User: The target is a dithiol-disulfide isomerase from Pasteurellaceae: MSIEKQPLFSNSWTVRIGDPGEEGANSHLFETTYVDLEAYWQGEQLHYCFTRKIEEHIELQQEFIDLKELFKFLQDYMDPISLGLLGVNIGKLLSEKNQ

The starting design is a 90-residue minibinder: MKEIIEVEDRQGRVYTIEVDLEELDDDYARIRLVLLDPSQRDDVNLRVSLVPDGLGTMVLPVRLYGGKRRVAILDVPRGGRRIRVSIRAL

A model of the two together, with the target as the first chain:
Amino acid sequence: MSIEKQPLFSNSWTVRIGDPGEEGANSHLFETTYVDLEAYWQGEQLHYCFTRKIEEHIELQQEFIDLKELFKFLQDYMDPISLGLLGVNIGKLLSEKNQ
Amino acid sequence: MKEIIEVEDRQGRVYTIEVDLEELDDDYARIRLVLLDPSQRDDVNLRVSLVPDGLGTMVLPVRLYGGKRRVAILDVPRGGRRIRVSIRAL
Repeated sequence: MSIEKQPLFSNSWTVRIGDPGEEGANSHLFETTYVDLEAYWQGEQLHYCFTRKIEEHIELQQEFIDLKELFKFLQDYMDPISLGLLGVNIGKLLSEKNQ
Repeated sequence: MKEIIEVEDRQGRVYTIEVDLEELDDDYARIRLVLLDPSQRDDVNLRVSLVPDGLGTMVLPVRLYGGKRRVAILDVPRGGRRIRVSIRAL
């Protein structure tokens, strides 16, 4: 079943990983982490799905319906300004559904 | 700049991390993170906060692996400013 998901936040960054003493030589590995937050409606309830992937592997996937729990969780992944902007955007989604 | 810190995760496990910050040029800085204990078997997810001037605070989750891949190096934008790094375990 295809549920229309609305992207709310995404970020990615690449790090070089290795062993001590080898990171400056010829043996460099790169690893990209992705974080995504998406929302979807299920009836009258907005659901939020957070995903953290390292390369193609899902390391964490967690769903929320309670905004206080969501924002407490997101403090580990987003700076305060980005959290404020996310709150405005979520508020717009909730307002548009009702009016 | 080089600093050694201890971080504690939510399970109470303590990790010793070497943090090295190097300004590469006006545009970028390099952060090198090392999980120092070679006998450490646990992986740790770190919350890395970068504070170049207060407006551009960045939060980056970075994973260090116990055993073989204990080093992570990242280049971050700095816009001609000095960067402060704050690290916590997730």

Where does it sit?

Advisor: It lies along target strand residues W13 to G18, reaching the loop at D19 and P20, neighboring strands, and the largely helical stretch from Q75 to P80. All structures and edit outcomes here come from computational prediction, not measurement.

User: Binder R10 forms a salt bridge with target D76, while V71 lies against target G18, D19, P20 and E23. What does R10K/V71M do?

Advisor: The modelled interface improves, making this the baseline. Both new residues keep those contacts, and binder V34 gains target P20, though binder P61 loses target W13. Flexible methionine may fit the loop better, but neither edit is tested alone.

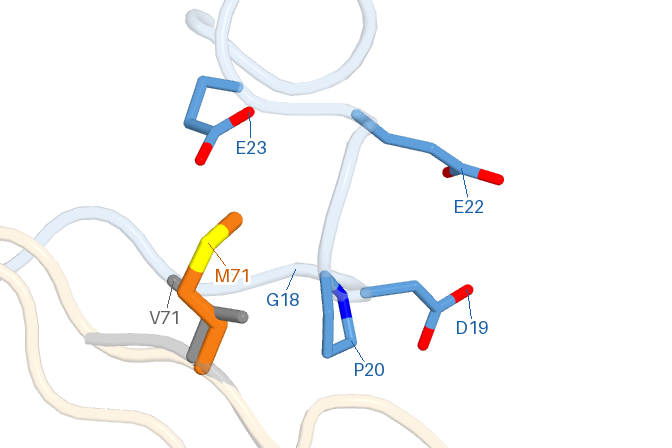
V71M beside target G18, D19, P20 and E23, with the old side chain gray, the new orange and target residues blue. The close-ups each come from a single predicted structure, whose polar contacts are dashed; only those that persist from model to model count as bonds in the text.

User: And I73Q? Isoleucine rests on target R16, and their backbones hydrogen-bond.

Advisor: Predicted affinity is about the same, so the baseline stays. Glutamine loses the packing but keeps the backbone bond, suggesting that strand pairing matters more here than the side chain.

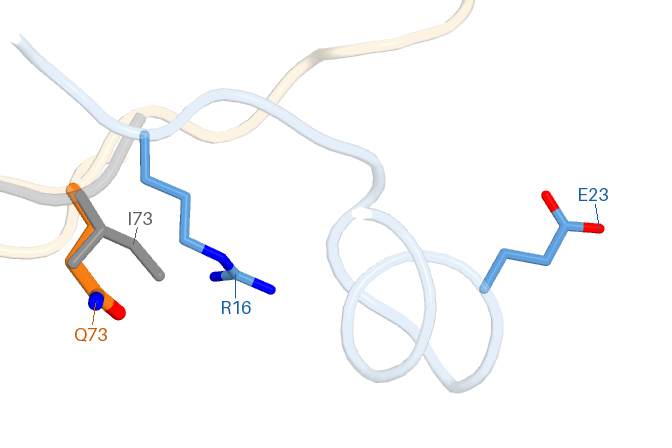
I73Q beside target R16 and E23.

User: What about N45F/R47D/R63Y?

Advisor: Binder N45 grazes target R52, R47 bonds to target Q75's backbone and rests on D76, and R63 meets target I54 and pairs with E59. The variant comes out far behind in the prediction and is dropped. F45 makes only glancing contact, Y63 loses the salt bridge, and D47 puts a negative charge near target D76. Repulsion and lost polar bonds probably both contribute.

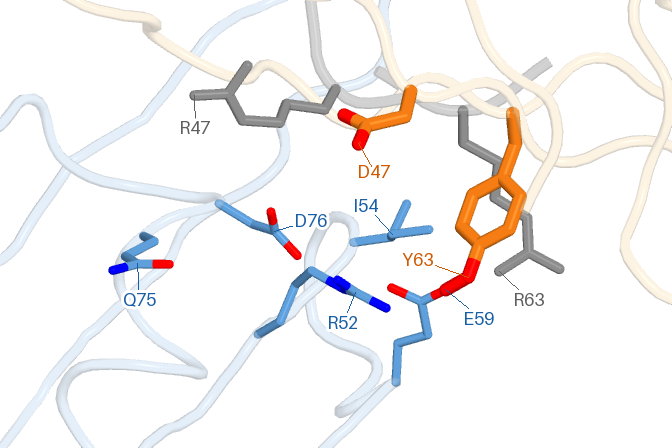
R63Y and R47D among target R52, I54, E59, Q75 and D76.

User: Binder T57 touches target D79, V59 spans target Y77 to D79, and L60 leans on target W13. How does T57P/V59I/L60R fare?

Advisor: It is a better predicted binder and becomes the baseline. P57 meets target P80, I59 concentrates on target Y77, and R60 stays on target W13. The salt bridge to target D76 passes from binder K10 to R47. Proline may stiffen the loop while arginine's long stem substitutes for leucine, but the credit cannot be divided.

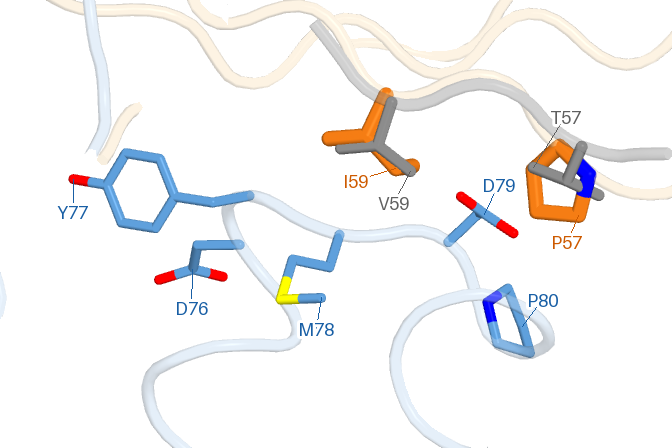
V59I and T57P beside target D76 through P80.

User: Does I4T matter? I4 has no consistent target contact.

Advisor: The predicted effect is neutral, and I4 stays. Threonine also sits away from the target, which probably explains it.

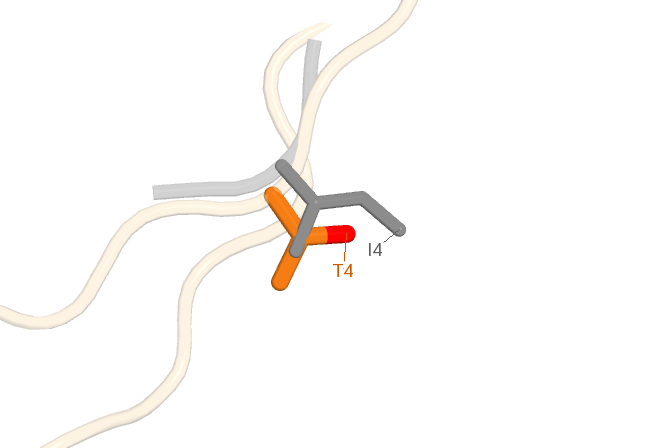
I4T, with no target residue near enough to draw.

User: What happens with A72I, where alanine skims target R16 and I17?

Advisor: It comes out level in the prediction and is not kept. Isoleucine reaches target V15, but binder R69 and R70 lose backbone bonds to target D19 and G18. The gains and losses may cancel.

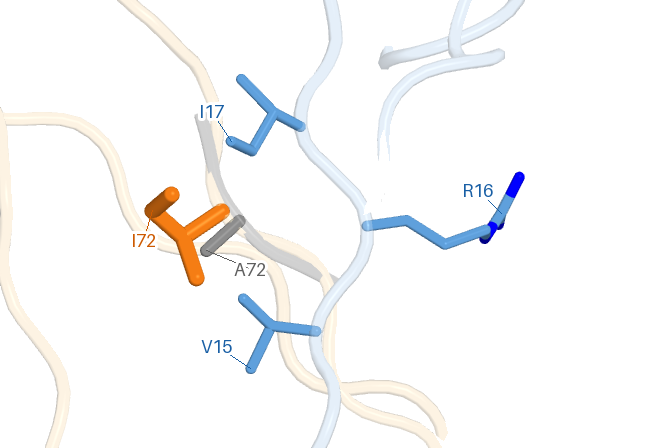
A72I beside target V15, R16 and I17.

User: And R47L/R63W/M71L?

Advisor: Binder R47 holds target Q75 and D76, R63 holds target I54 and E59, and M71 covers target G18 to P20 and H28. Predicted affinity is much lower, so the baseline stands. L47 only rests against target D76, W63 hydrogen-bonds to target E59, and L71 loses target H28. Removing positive partners for those acidic residues is a plausible cause, though not an isolated one.

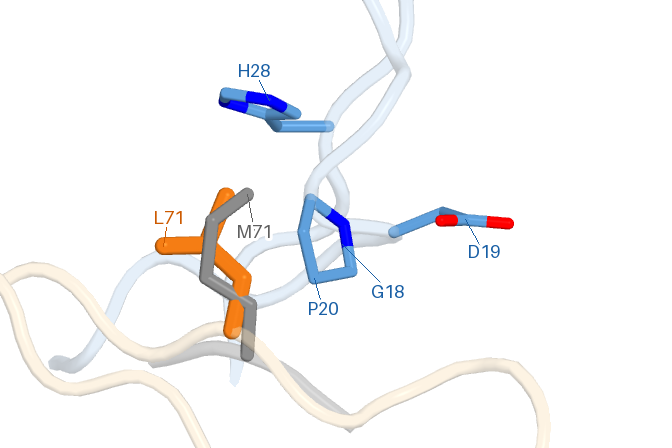
M71L beside target G18, D19, P20 and H28.

User: Binder N45 brushes target R52, and M71 reaches target G18 to P20 and H28. What does N45Q/M71F give?

Advisor: A poorer predicted binder, which is set aside. Q45 settles against target R52, and F71 contacts target E23 instead of H28. Binder R63 now also lies near the positive target R52. That repulsion or the rigid ring could be responsible.

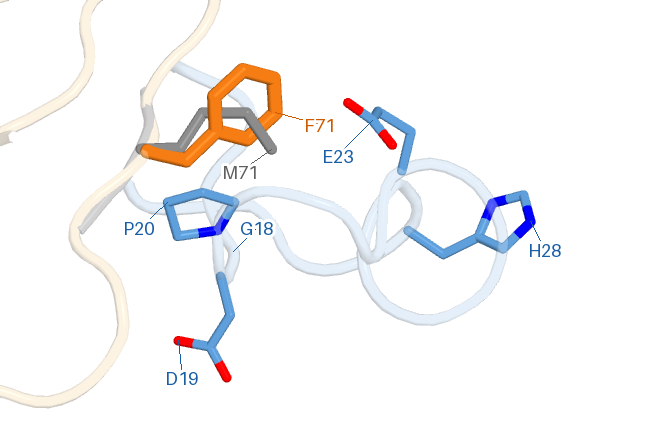
M71F among target G18, D19, P20, E23 and H28.

User: How about K68H? Lysine only grazes target D19.

Advisor: The modelled interface is essentially unchanged, and K68 remains. Histidine makes the same faint contact, so this charge seems to contribute little.

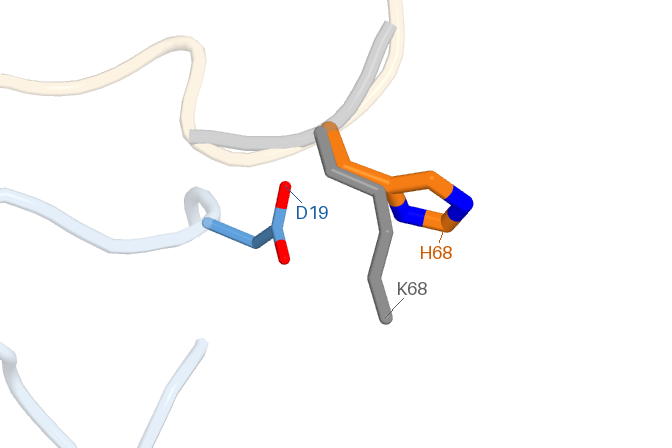
K68H beside target D19.

User: What does P61Y/I73L/L90N do?

Advisor: Binder P61 sits against target W13 and Y77, I73 against target R16, and L90 against target D76 and Y77. The modelled interface deteriorates, and the edits are discarded. Y61 bonds to target W13 and D76 and touches R52 and Y77, L73 behaves like isoleucine, and N90 loses leucine's packing. Binder R47 also loses its bond to target Q75, so the bulky tyrosine may gain contacts at a neighbor's expense.

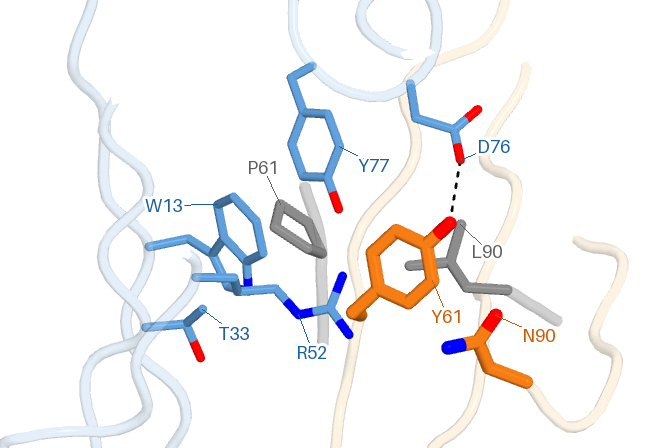
P61Y and L90N among target W13, T33, R52, D76 and Y77.

User: And P61V alone, replacing that proline against target W13 and Y77?

Advisor: It comes out ahead in the prediction and becomes the baseline. Valine keeps target Y77 and makes a backbone hydrogen bond to W13, while binder V62 and A72 close onto target V15. Valine favors strands and may seat this one better. The bond alone is an unlikely explanation, since poorer variants have it too.

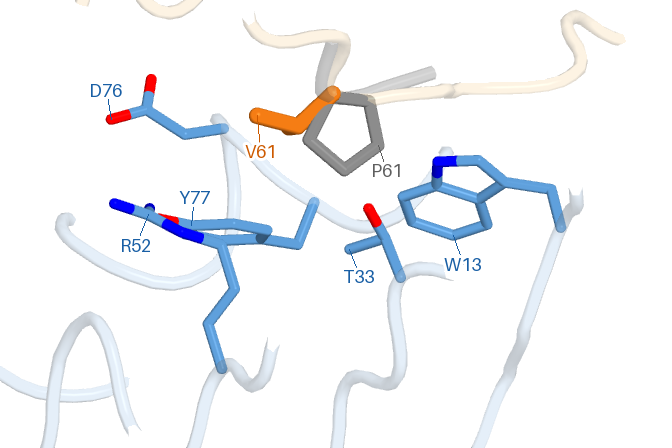
P61V among target W13, T33, R52, D76 and Y77.

User: Binder Y65 touches and hydrogen-bonds to target E31. What about Y65R?

Advisor: Predicted affinity hardly moves, so Y65 stays. Binder R65 and R63 both form salt bridges with target E31, apparently an even trade for tyrosine's contacts.

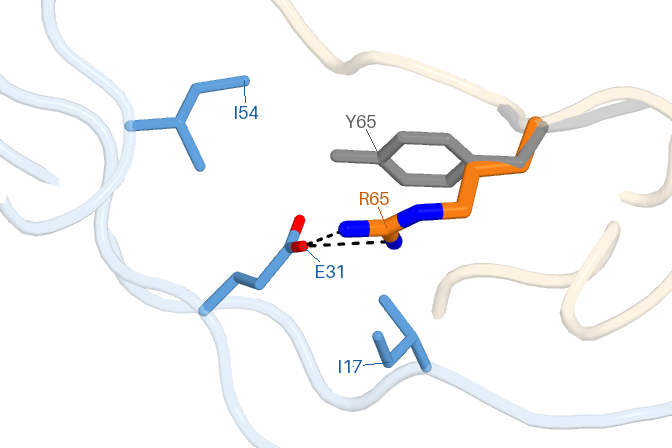
Y65R beside target I17, E31 and I54.

User: How does K10V/R70H fare? K10 now just brushes target D76, while R70 pairs with target G18's backbone and rests on P20.

Advisor: It ties with the baseline in the prediction and is not adopted. V10 has no lasting target contact, and H70 preserves arginine's. Neither positive charge appears essential.

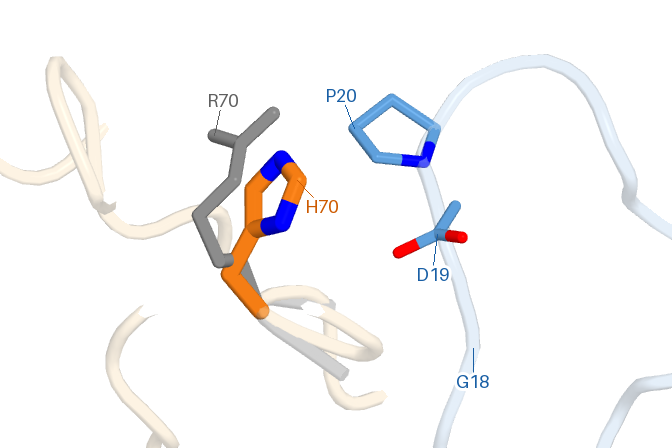
R70H beside target G18, D19 and P20.

User: And M71G/L90D? Methionine covers target G18 to P20, and leucine touches target D76.

Advisor: The predicted effect is strongly negative, so the baseline holds. Glycine keeps the backbone bond to target G18 but loses the packing, while D90 forms a salt bridge with target R52. Binder R47 loses its bond to target Q75. Stripping nonpolar contact from both positions probably outweighs the new charge pairing.

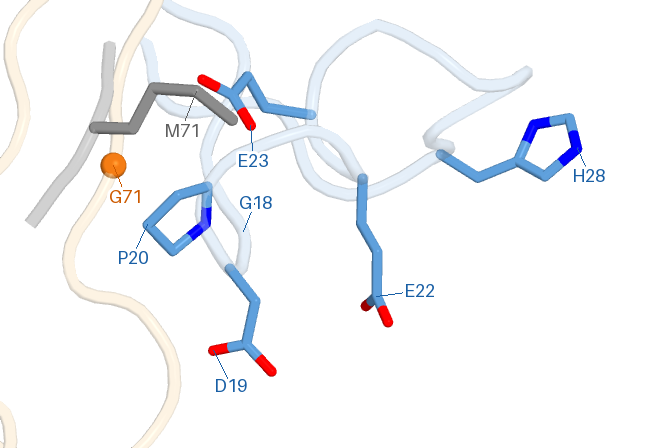
M71G among target G18, D19, P20, E23 and H28.

User: What of G66V, at a loop glycine with no stable target contact?

Advisor: Predicted affinity is lower, and G66 is retained. Valine makes no stable contact either, so contacts do not explain this. The loop may need a backbone shape that glycine adopts more easily.

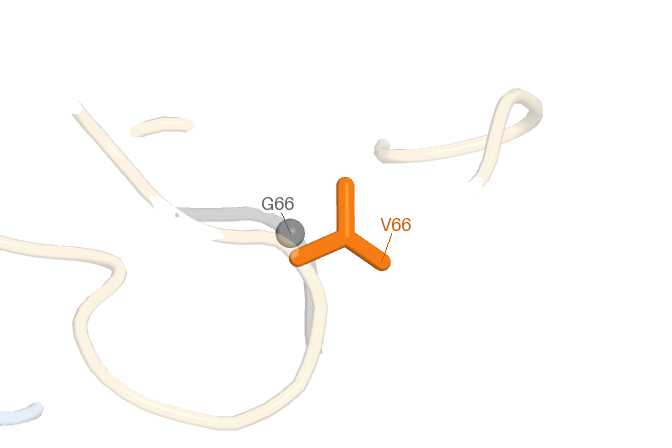
G66V, with no target residue close enough to show.

User: Binder R30 lies near the like-charged target R16, and R60 rests on target W13. What does R30K/R60K do?

Advisor: It falls behind in the prediction, so both arginines stay. The lysines keep the same neighbors, but binder V62 and A72 lose target V15, despite added packing elsewhere. A shift in strand seating may be the cause, arising from either edit.

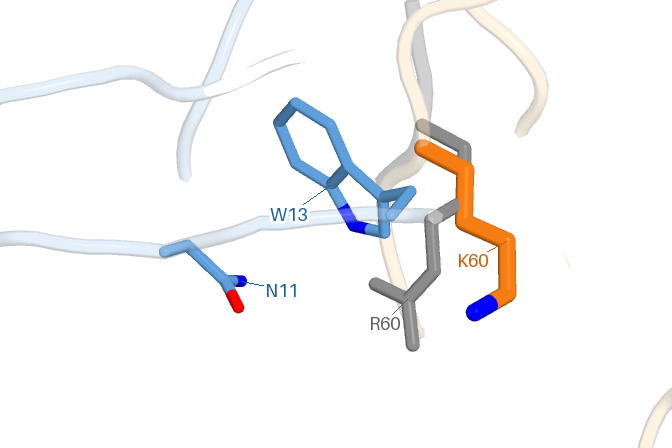
R60K beside target N11 and W13.

User: Which design is best overall?

Advisor: The baseline carrying R10K/T57P/V59I/L60R/P61V/V71M is a far better predicted binder than the start, with a confidently modelled interface: MKEIIEVEDKQGRVYTIEVDLEELDDDYARIRLVLLDPSQRDDVNLRVSLVPDGLGPMIRVVRLYGGKRRMAILDVPRGGRRIRVSIRAL

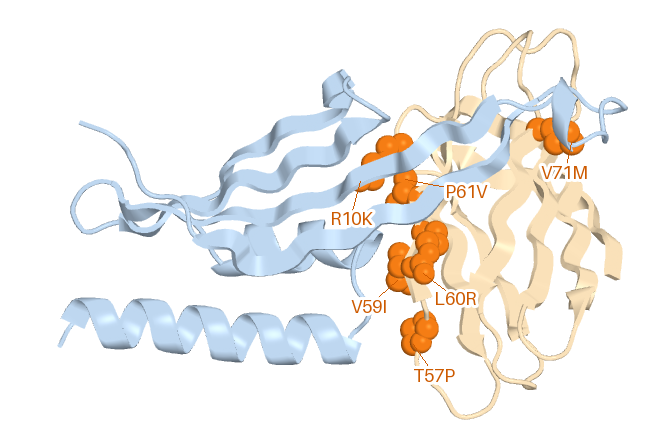
The final complex, with the target pale blue, the binder pale orange and side chains that differ from the start as orange spheres.

User: What does this target want from a binder?

Advisor: The predictions favor backbone hydrogen bonds from binder positions 70, 71 and 73 to target G18 and R16, with some side-chain freedom at 70 and 73. Around these they favor nonpolar packing: methionine at 71 on the target loop, I59 and V61 on target Y77, P57 by target P80, and V62, A72 and L74 on target V15. Only valine at 61 has its benefit isolated.

They also favor arginine at binder 47 and 63, facing target D76 and E59, and at 60, over target W13. Either tyrosine or arginine at 65 suits target E31.

The predictions argue against valine at binder G66. On the less direct evidence of combined edits, they also disfavor replacing R47 and R63, swapping R30 and R60 for lysine, putting aromatic rings at 61 or 71, and stripping the nonpolar side chains from 71 and 90.